Interviewer: The target is a nickel transport protein from Vibrionaceae, possibly just one domain of it: MKTTLTALSLILASMTATAMPSHNLDVSVHVNDGSATVKVFRDGTPIEGATVTANKFSAVTNDEGSTFYNLVSQRSQYVEFTVTDNEGNSQSVKRFITGER

The starting binder is a nanobody, numbered sequentially rather than by an antibody scheme: EVQLLESGGGLVQPGGSLRLSCAASGRTSRIYAMGWFRQAPGKGREFVATIIWSVGITYYGDSVKGRFTISRDNSKNTAYLQMNSLRAEDTAVYYCAAERSGNFLYDKEENYDYWGQGTQVTVSS

This is the structural model for those sequences.
Amino acid sequence: MKTTLTALSLILASMTATAMPSHNLDVSVHVNDGSATVKVFRDGTPIEGATVTANKFSAVTNDEGSTFYNLVSQRSQYVEFTVTDNEGNSQSVKRFITGER
Amino acid sequence: EVQLLESGGGLVQPGGSLRLSCAASGRTSRIYAMGWFRQAPGKGREFVATIIWSVGITYYGDSVKGRFTISRDNSKNTAYLQMNSLRAEDTAVYYCAAERSGNFLYDKEENYDYWGQGTQVTVSS
Repeated sequence: MKTTLTALSLILASMTATAMPSHNLDVSVHVNDGSATVKVFRDGTPIEGATVTANKFSAVTNDEGSTFYNLVSQRSQYVEFTVTDNEGNSQSVKRFITGER
Repeated sequence: EVQLLESGGGLVQPGGSLRLSCAASGRTSRIYAMGWFRQAPGKGREFVATIIWSVGITYYGDSVKGRFTISRDNSKNTAYLQMNSLRAEDTAVYYCAAERSGNFLYDKEENYDYWGQGTQVTVSS
């Protein structure tokens, strides 16, 4: 059974292989009054062309991974941003946004 | 109620530069984004560039990335398109457009509410 513990060398090699890029999206939302800037990254690299949806809003990120949302409602509310890349990976973030009056 | 006036078009040699301006007047406080589309003879309109007015986030068409730069001067309600390294295939009528809806597929002409009359850019040796 000690030879199965030398499989720790394989586990360690697997751990070094974990340096491969993640498929996870890093989504940040900065709210300013009735609007929000959405930024999308993966492992520190901006994701261009990711689709950001919120209710009926839909937009794509630019070459800096950014897009902009404006709440078209008088009611302050939580807004859920769903971000999907072109490989089907997605992430959701919910933020409270002040209504427009 | 928003009027757009383009200027800066003209004839230029390949490799040259031009700067287009688009001055907005009227109820400009509701402009969400301003940009350019272009139409070559016998072609449909092609997205060139747009800028989100309040925050300066920019978008570019693939054919112009690295050569064109969109900017704005909020105090003059004016957007600018700096066109460098011009090629014959950049020859077109350039239309300024403004969006107020906030529904933001910025490369789709149907999402722009206001349009200028167009300015001719001709790249010819």

How does it sit?

Designer: Every structure and binding effect here is computed, not measured. The nanobody lies against the target's strands. Tyr32 in CDR1 and Ile52 and Val55 in CDR2 pack on target Phe68, and Tyr32 also hydrogen-bonds to its backbone. Further along CDR2, Ile57 rests on target Ser66 and Thr67, Thr58 bonds to target Asn62, and Tyr59 bonds to target Thr67 and the Val60 backbone. Phe104 in CDR3 pairs backbone to backbone with target Ser58, and framework Lys65 forms a salt bridge with target Glu48.

Interviewer: What does p.Asn103Asp + p.Tyr106Phe + p.Asn111Ser, all in CDR3, do?

Designer: Predicted binding is reduced, so the starting design remains the baseline. Asn103 only grazes target Lys56, Phe57 and Ser58, and the other two make no steady contact. The mutant has no reliable pose, and those sparse contacts don't explain why.

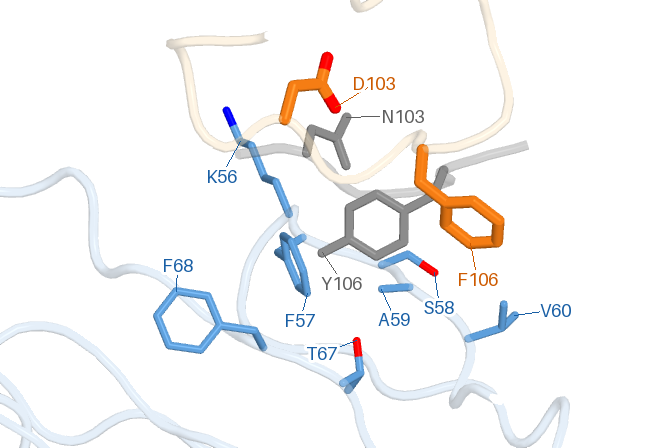
Substitutions p.Asn103Asp + p.Tyr106Phe near target Lys56, Phe57 and Ser58, with old side chains gray, new ones orange and target residues blue. Each close-up shows one of several predicted models, with close polar atoms joined by dashes; some don't hold up in repeat predictions, and the text doesn't count them.

Interviewer: And p.Ile52Tyr + p.Phe104Trp?

Designer: It is a poorer predicted binder, with no dependable pose. Both substitutions enlarge interface residues, one against target Phe68 and one at the pairing with target Ser58. Crowding at either is plausible.

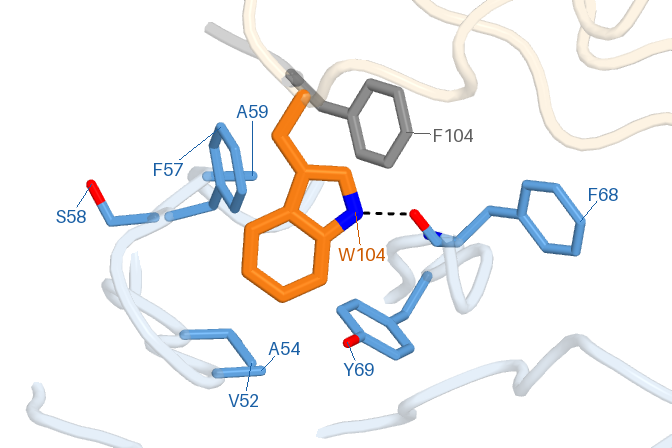
Substitution p.Phe104Trp near target Phe57, Ser58, Ala59 and Phe68.

Interviewer: What about p.Ile52Ser + p.Gly102Asn?

Designer: Predicted binding is much stronger, and this becomes the baseline. Ser52 still packs on target Phe68, while Asn102 in CDR3 makes a backbone bond to target Ser58 where glycine had no steady contact. Binder Tyr32 gains target Phe57 and Val72, and binder Ser54 bonds to target Ser35, though the Lys65 salt bridge goes. A smaller residue 52 may let the loops settle closer, but the two substitutions share the credit.

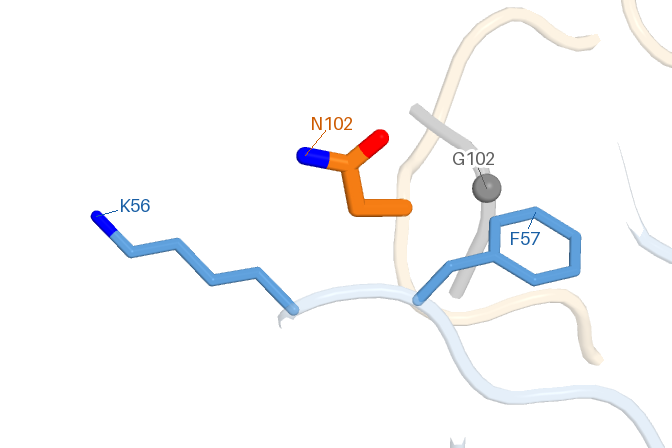
Substitution p.Gly102Asn beside target Lys56 and Phe57, with the old binder laid onto the new pose.

Interviewer: How does p.Ser52Gln + p.Tyr59His fare?

Designer: Predicted binding is greatly reduced, and no convincing pose emerges. Glutamine adds length against target Phe68, and histidine may be too short to bond to both target Val60 and Thr67 as tyrosine does. Either could be responsible.

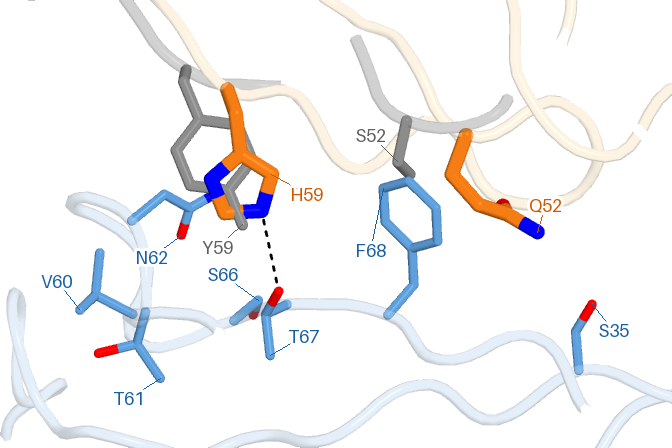
Substitutions p.Ser52Gln + p.Tyr59His near target Val60, Asn62, Thr67 and Phe68.

Interviewer: Take p.Glu99Ala + p.Asn103Val + p.Asn111Ser, in CDR3.

Designer: That is a better predicted binder, and all three carry forward. Residues 99 and 111 have no steady contact before or after, and Val103 merely brushes target Ser58, to which Asn103 was hydrogen-bonded. Binder Tyr32 lets go of target Val72, but Phe104 gains a backbone bond to target Val60, and Tyr106 bonds to target Glu48. Valine favors extended backbones, so it might help the loop lie along the strand, though its effect isn't isolated.

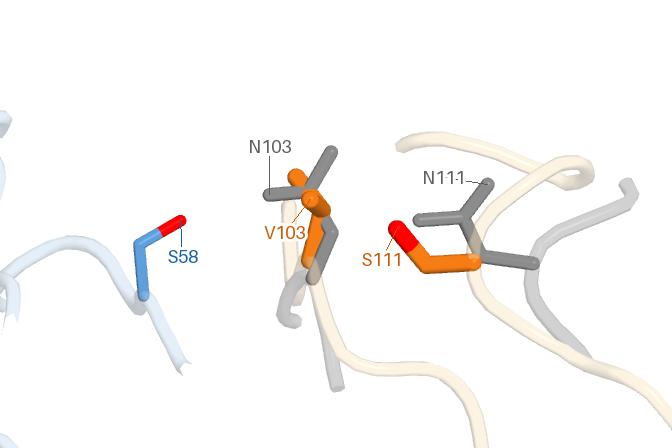
Substitutions p.Asn103Val + p.Asn111Ser, shown with target Ser58.

Interviewer: What happens with p.Tyr59Phe alone?

Designer: Predicted binding is weaker, so tyrosine stays. The ring still packs on target Asn62 and now touches target Phe68, but without the hydroxyl it bonds to neither target Thr67 nor the Val60 backbone. The two CDR3 bonds just gained also disappear. I infer that the hydroxyl helps position the binder.

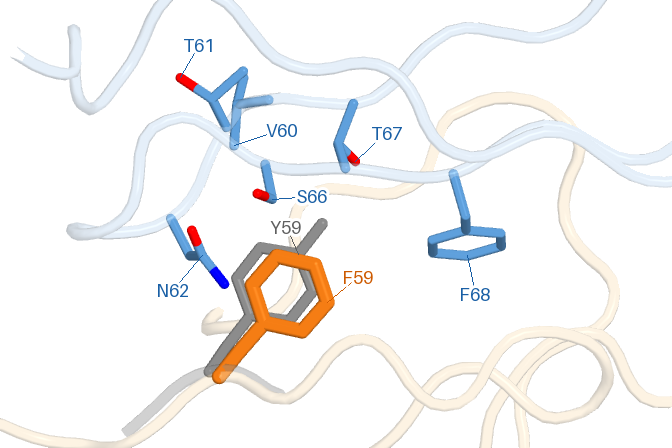
Substitution p.Tyr59Phe among target Val60, Asn62, Thr67 and Phe68.

Interviewer: And p.Tyr32Ser + p.Ser52His + p.Phe104Tyr?

Designer: This is a far poorer predicted binder, and its placement is uncertain. All three baseline residues touch target Phe68, with Tyr32 and Phe104 also covering target Phe57. The mutant removes one ring, inserts another and adds a hydroxyl to a hydrophobic contact, so blame can't be assigned.

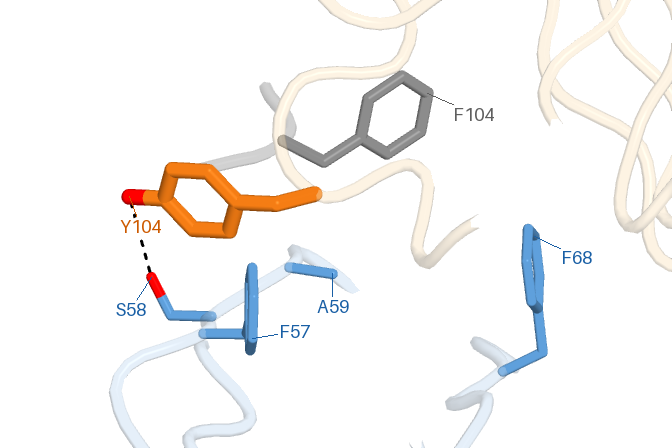
Substitution p.Phe104Tyr near target Phe57, Ser58, Ala59 and Phe68.

Interviewer: What does p.Ser52Thr do?

Designer: Predicted binding is sharply reduced. Threonine still packs on target Phe68, but binder Ser54 loses its bonds to target Ser35 and Asn70, and Lys65 switches its salt bridge from target Asp63 back to Glu48. One added methyl group seems enough to nudge CDR2, which suggests very little room here.

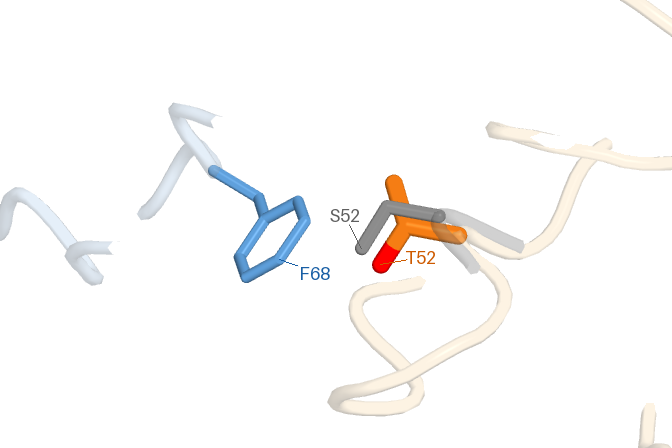
Substitution p.Ser52Thr beside target Phe68.

Interviewer: How about p.Val55Glu + p.Lys108Leu?

Designer: Predicted binding is much weaker. Where Val55 makes only glancing contact, glutamate bonds to target Ser35 and Thr37 and packs on target Ala36 and Phe68. Residue 108, in CDR3, has no steady contact either way. Binder Ser54 again loses both bonds, and Lys65 again switches partners. The new bonds may not repay the cost of partly burying a charge, although Leu108 could contribute too.

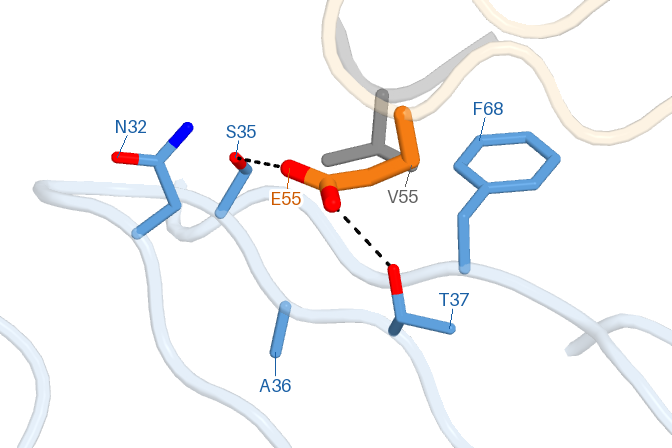
Substitution p.Val55Glu near target Ser35, Ala36, Thr37 and Phe68.

Interviewer: And p.Tyr32Leu + p.Ser52Phe + p.Asp107Ser?

Designer: It is a much poorer predicted binder. Leu32 keeps target Phe68 but loses target Phe57, and residue 107 in CDR3 still makes no steady contact. Phe52 packs on target Phe68, but the pose shifts and the Ser54 bonds break, perhaps because the binder has to move to fit that ring.

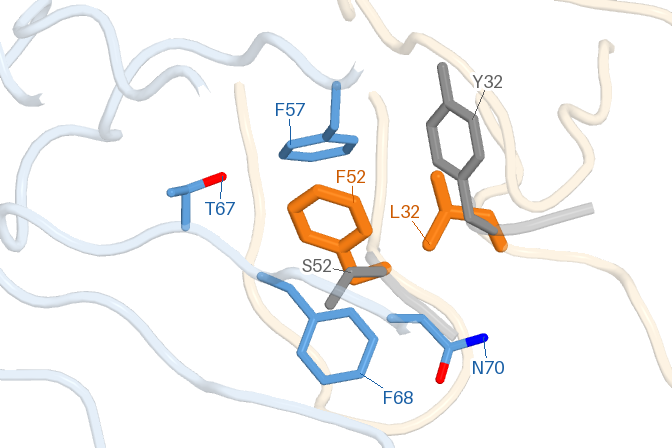
Substitutions p.Tyr32Leu + p.Ser52Phe near target Phe57, Thr67, Phe68 and Asn70.

Interviewer: What comes of p.Tyr32Ser + p.Tyr59His + p.Asn102Asp?

Designer: Predicted binding is greatly reduced, and the binder sits differently. Ser32 touches target Asn70 instead of the two phenylalanines. His59 keeps a bond to target Thr67 but not Val60. Asp102 packs on target Phe57 and Val72, and both it and Phe104 lose their backbone bonds to target Ser58. Binder Arg30 gains a salt bridge to target Glu100, which apparently can't offset so many disturbed anchors.

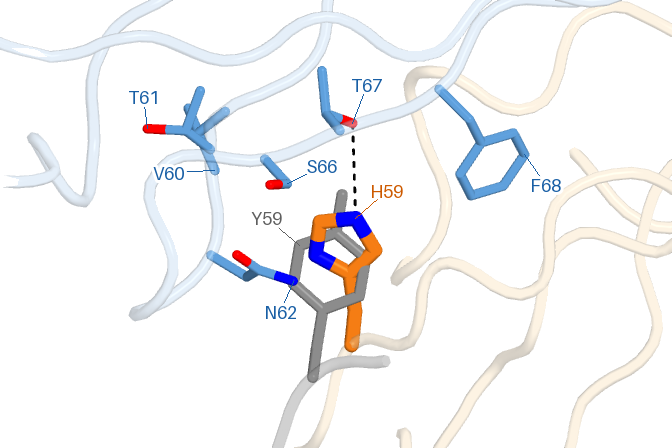
Substitution p.Tyr59His among target Val60, Asn62, Thr67 and Phe68.

Interviewer: What about p.Tyr59Lys + p.Phe104Ile?

Designer: Predicted binding is far weaker, with no trustworthy pose. Flexible, charged lysine is an unlikely substitute for Tyr59's rigid ring and hydroxyl. Isoleucine lacks the flat face that Phe104 offers to target Phe57, Ala59 and Phe68. Either loss might account for it.

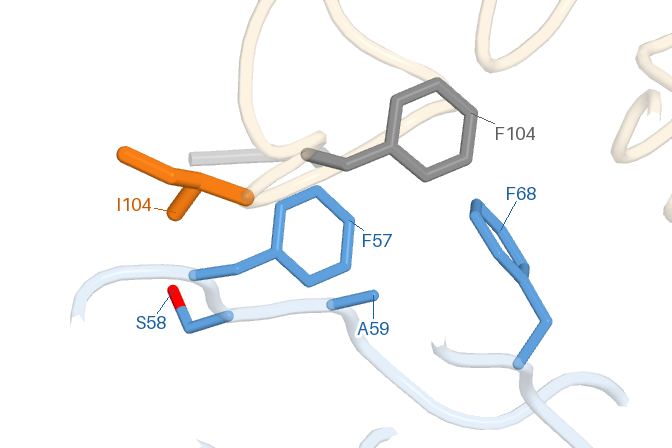
Substitution p.Phe104Ile near target Phe57, Ala59 and Phe68, with the mutant laid onto the earlier design's pose.

Interviewer: And p.Asn102Gly + p.Val103Phe?

Designer: The mutant is a far poorer predicted binder. Gly102 gives up the backbone bond to target Ser58, while Phe103 packs on target Lys56, unlike valine. Binder Phe104 and Tyr106 lose their bonds to target Val60 and Glu48. Glycine's flexibility may loosen the strand pairing, or the new ring may displace it.

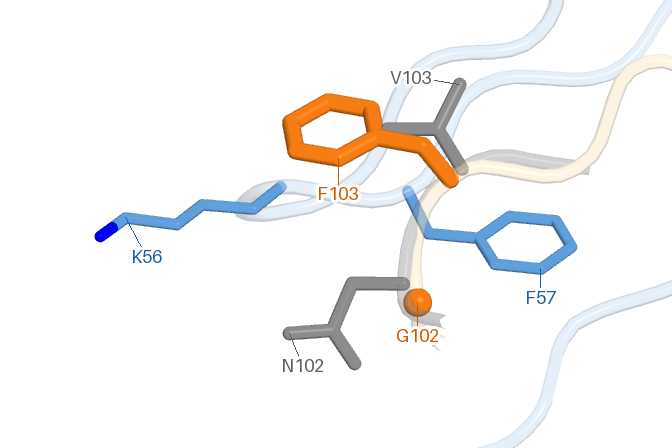
Substitutions p.Asn102Gly + p.Val103Phe beside target Lys56 and Phe57, with the old binder laid onto the new pose.

Interviewer: What does p.Ser54Pro do in CDR2?

Designer: Predicted binding is improved, giving a new baseline. Serine's bonds to target Ser35 and Asn70 give way to proline packing on Ser35. The backbone of binder Trp53 now bonds to target Asn70, Val55 packs on target Phe68, and Arg30 forms a salt bridge with target Glu100. Proline probably stiffens the loop in a suitable shape. So the Ser54 bonds lost in earlier mutants may have signalled loop placement more than being essential themselves.

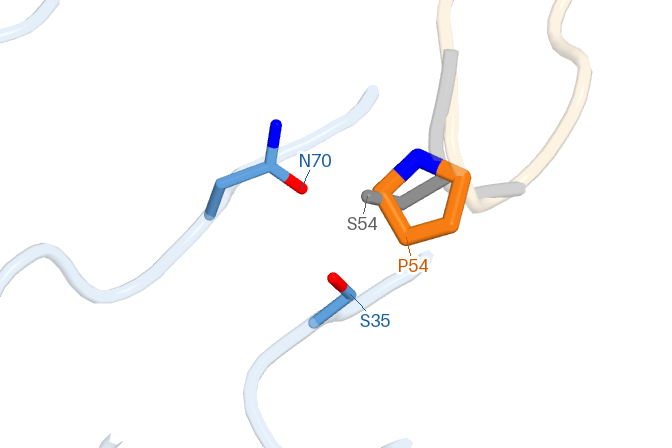
Substitution p.Ser54Pro beside target Ser35 and Asn70.

Interviewer: And next door, p.Trp53Leu?

Designer: Predicted binding is reduced. Leu53 has no steady contact, so the backbone bond to target Asn70 is gone. Binder Pro54 slides from target Ser35 to Asn70, and Val55 loses its packing on target Phe68. Since tryptophan bonds through its backbone, its side chain presumably helps by shaping the loop.

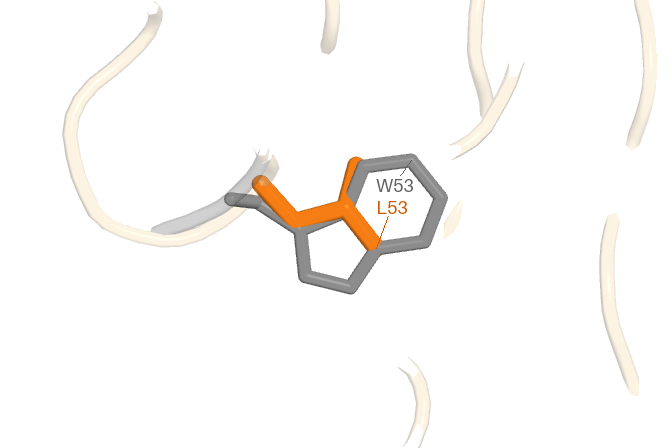
Substitution p.Trp53Leu, with no target residue close enough to be drawn.

Interviewer: How does p.Tyr32Leu + p.Val103Tyr fare?

Designer: Predicted binding is much weaker. Leu32 again reaches target Phe68 but not Phe57. Tyr103, like valine, only skims the target, and binder Phe104 loses its packing on target Ala59. Thinner cover over the target's hydrophobic patch is a likely cause, though neither substitution is isolated.

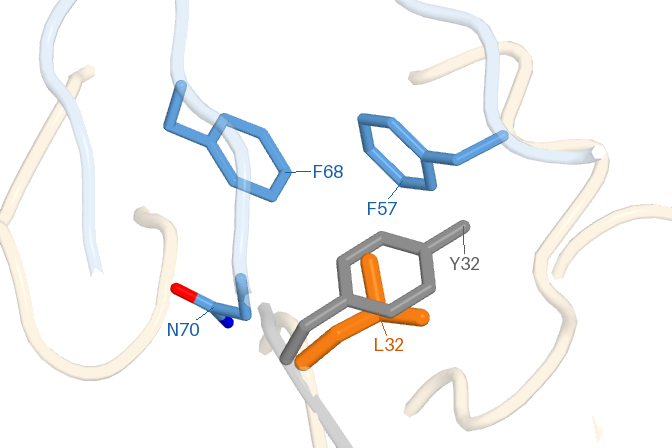
Substitution p.Tyr32Leu near target Phe57, Phe68 and Asn70.

Interviewer: What about p.Ser52Trp?

Designer: It is a much poorer predicted binder and finds no reliable pose. The largest side chain replaces a small one against target Phe68, and probably just doesn't fit.

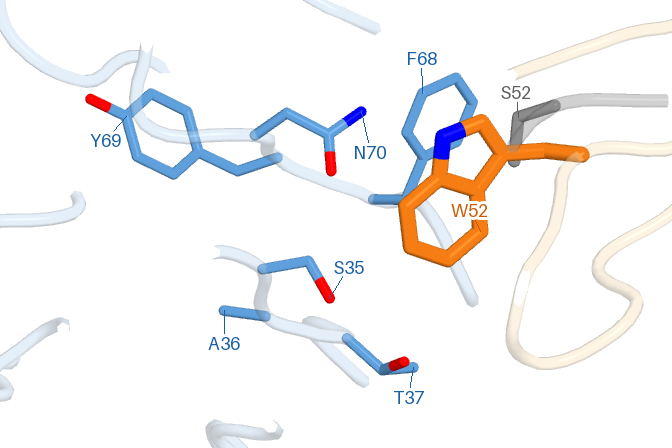
Substitution p.Ser52Trp near target Ser35, Thr37, Phe68 and Asn70.

Interviewer: Which design comes out best overall?

Designer: The one carrying p.Ile52Ser + p.Ser54Pro + p.Glu99Ala + p.Gly102Asn + p.Asn103Val + p.Asn111Ser. It is a far better predicted binder than the start, with a confidently modelled interface: EVQLLESGGGLVQPGGSLRLSCAASGRTSRIYAMGWFRQAPGKGREFVATISWPVGITYYGDSVKGRFTISRDNSKNTAYLQMNSLRAEDTAVYYCAAARSNVFLYDKEESYDYWGQGTQVTVSS

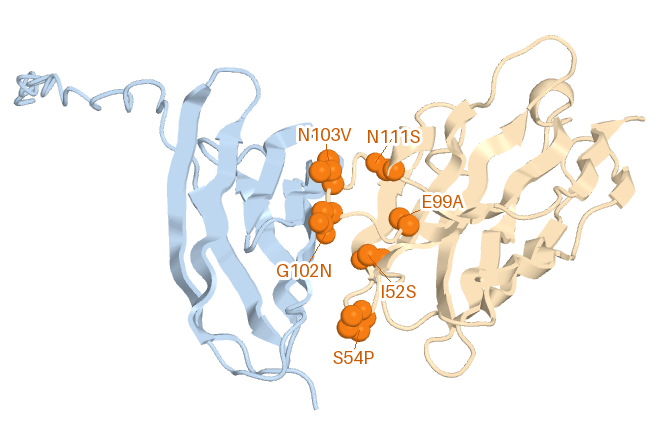
The whole final complex, with the target pale blue, the binder pale orange and side chains that differ from the start as orange spheres.

Interviewer: So what does this target want from a binder?

Designer: The predictions favor aromatic cover over target Phe57 and Phe68, supplied by binder Tyr32 and Phe104, with small Ser52 tucked against Phe68. They favor tyrosine at binder position 59, its hydroxyl reaching target Thr67 and the Val60 backbone, and backbone pairing with target Ser58 through Asn102 and Phe104, with valine between them. In CDR2, Trp53 and Pro54 appear to hold the loop against target Asn70 and Ser35, while Val55 and Ile57 add hydrophobic packing on target Phe68. Salt bridges from Arg30 to target Glu100 and Lys65 to target Asp63 complete the interface.

The clearest things to avoid are anything larger than serine at binder position 52, removing the Tyr59 hydroxyl and trading Trp53 for leucine. Replacing Tyr32 or Phe104, putting a charge at 55 or a ring at 103 also looks unfavorable, though that evidence comes only from combined substitutions.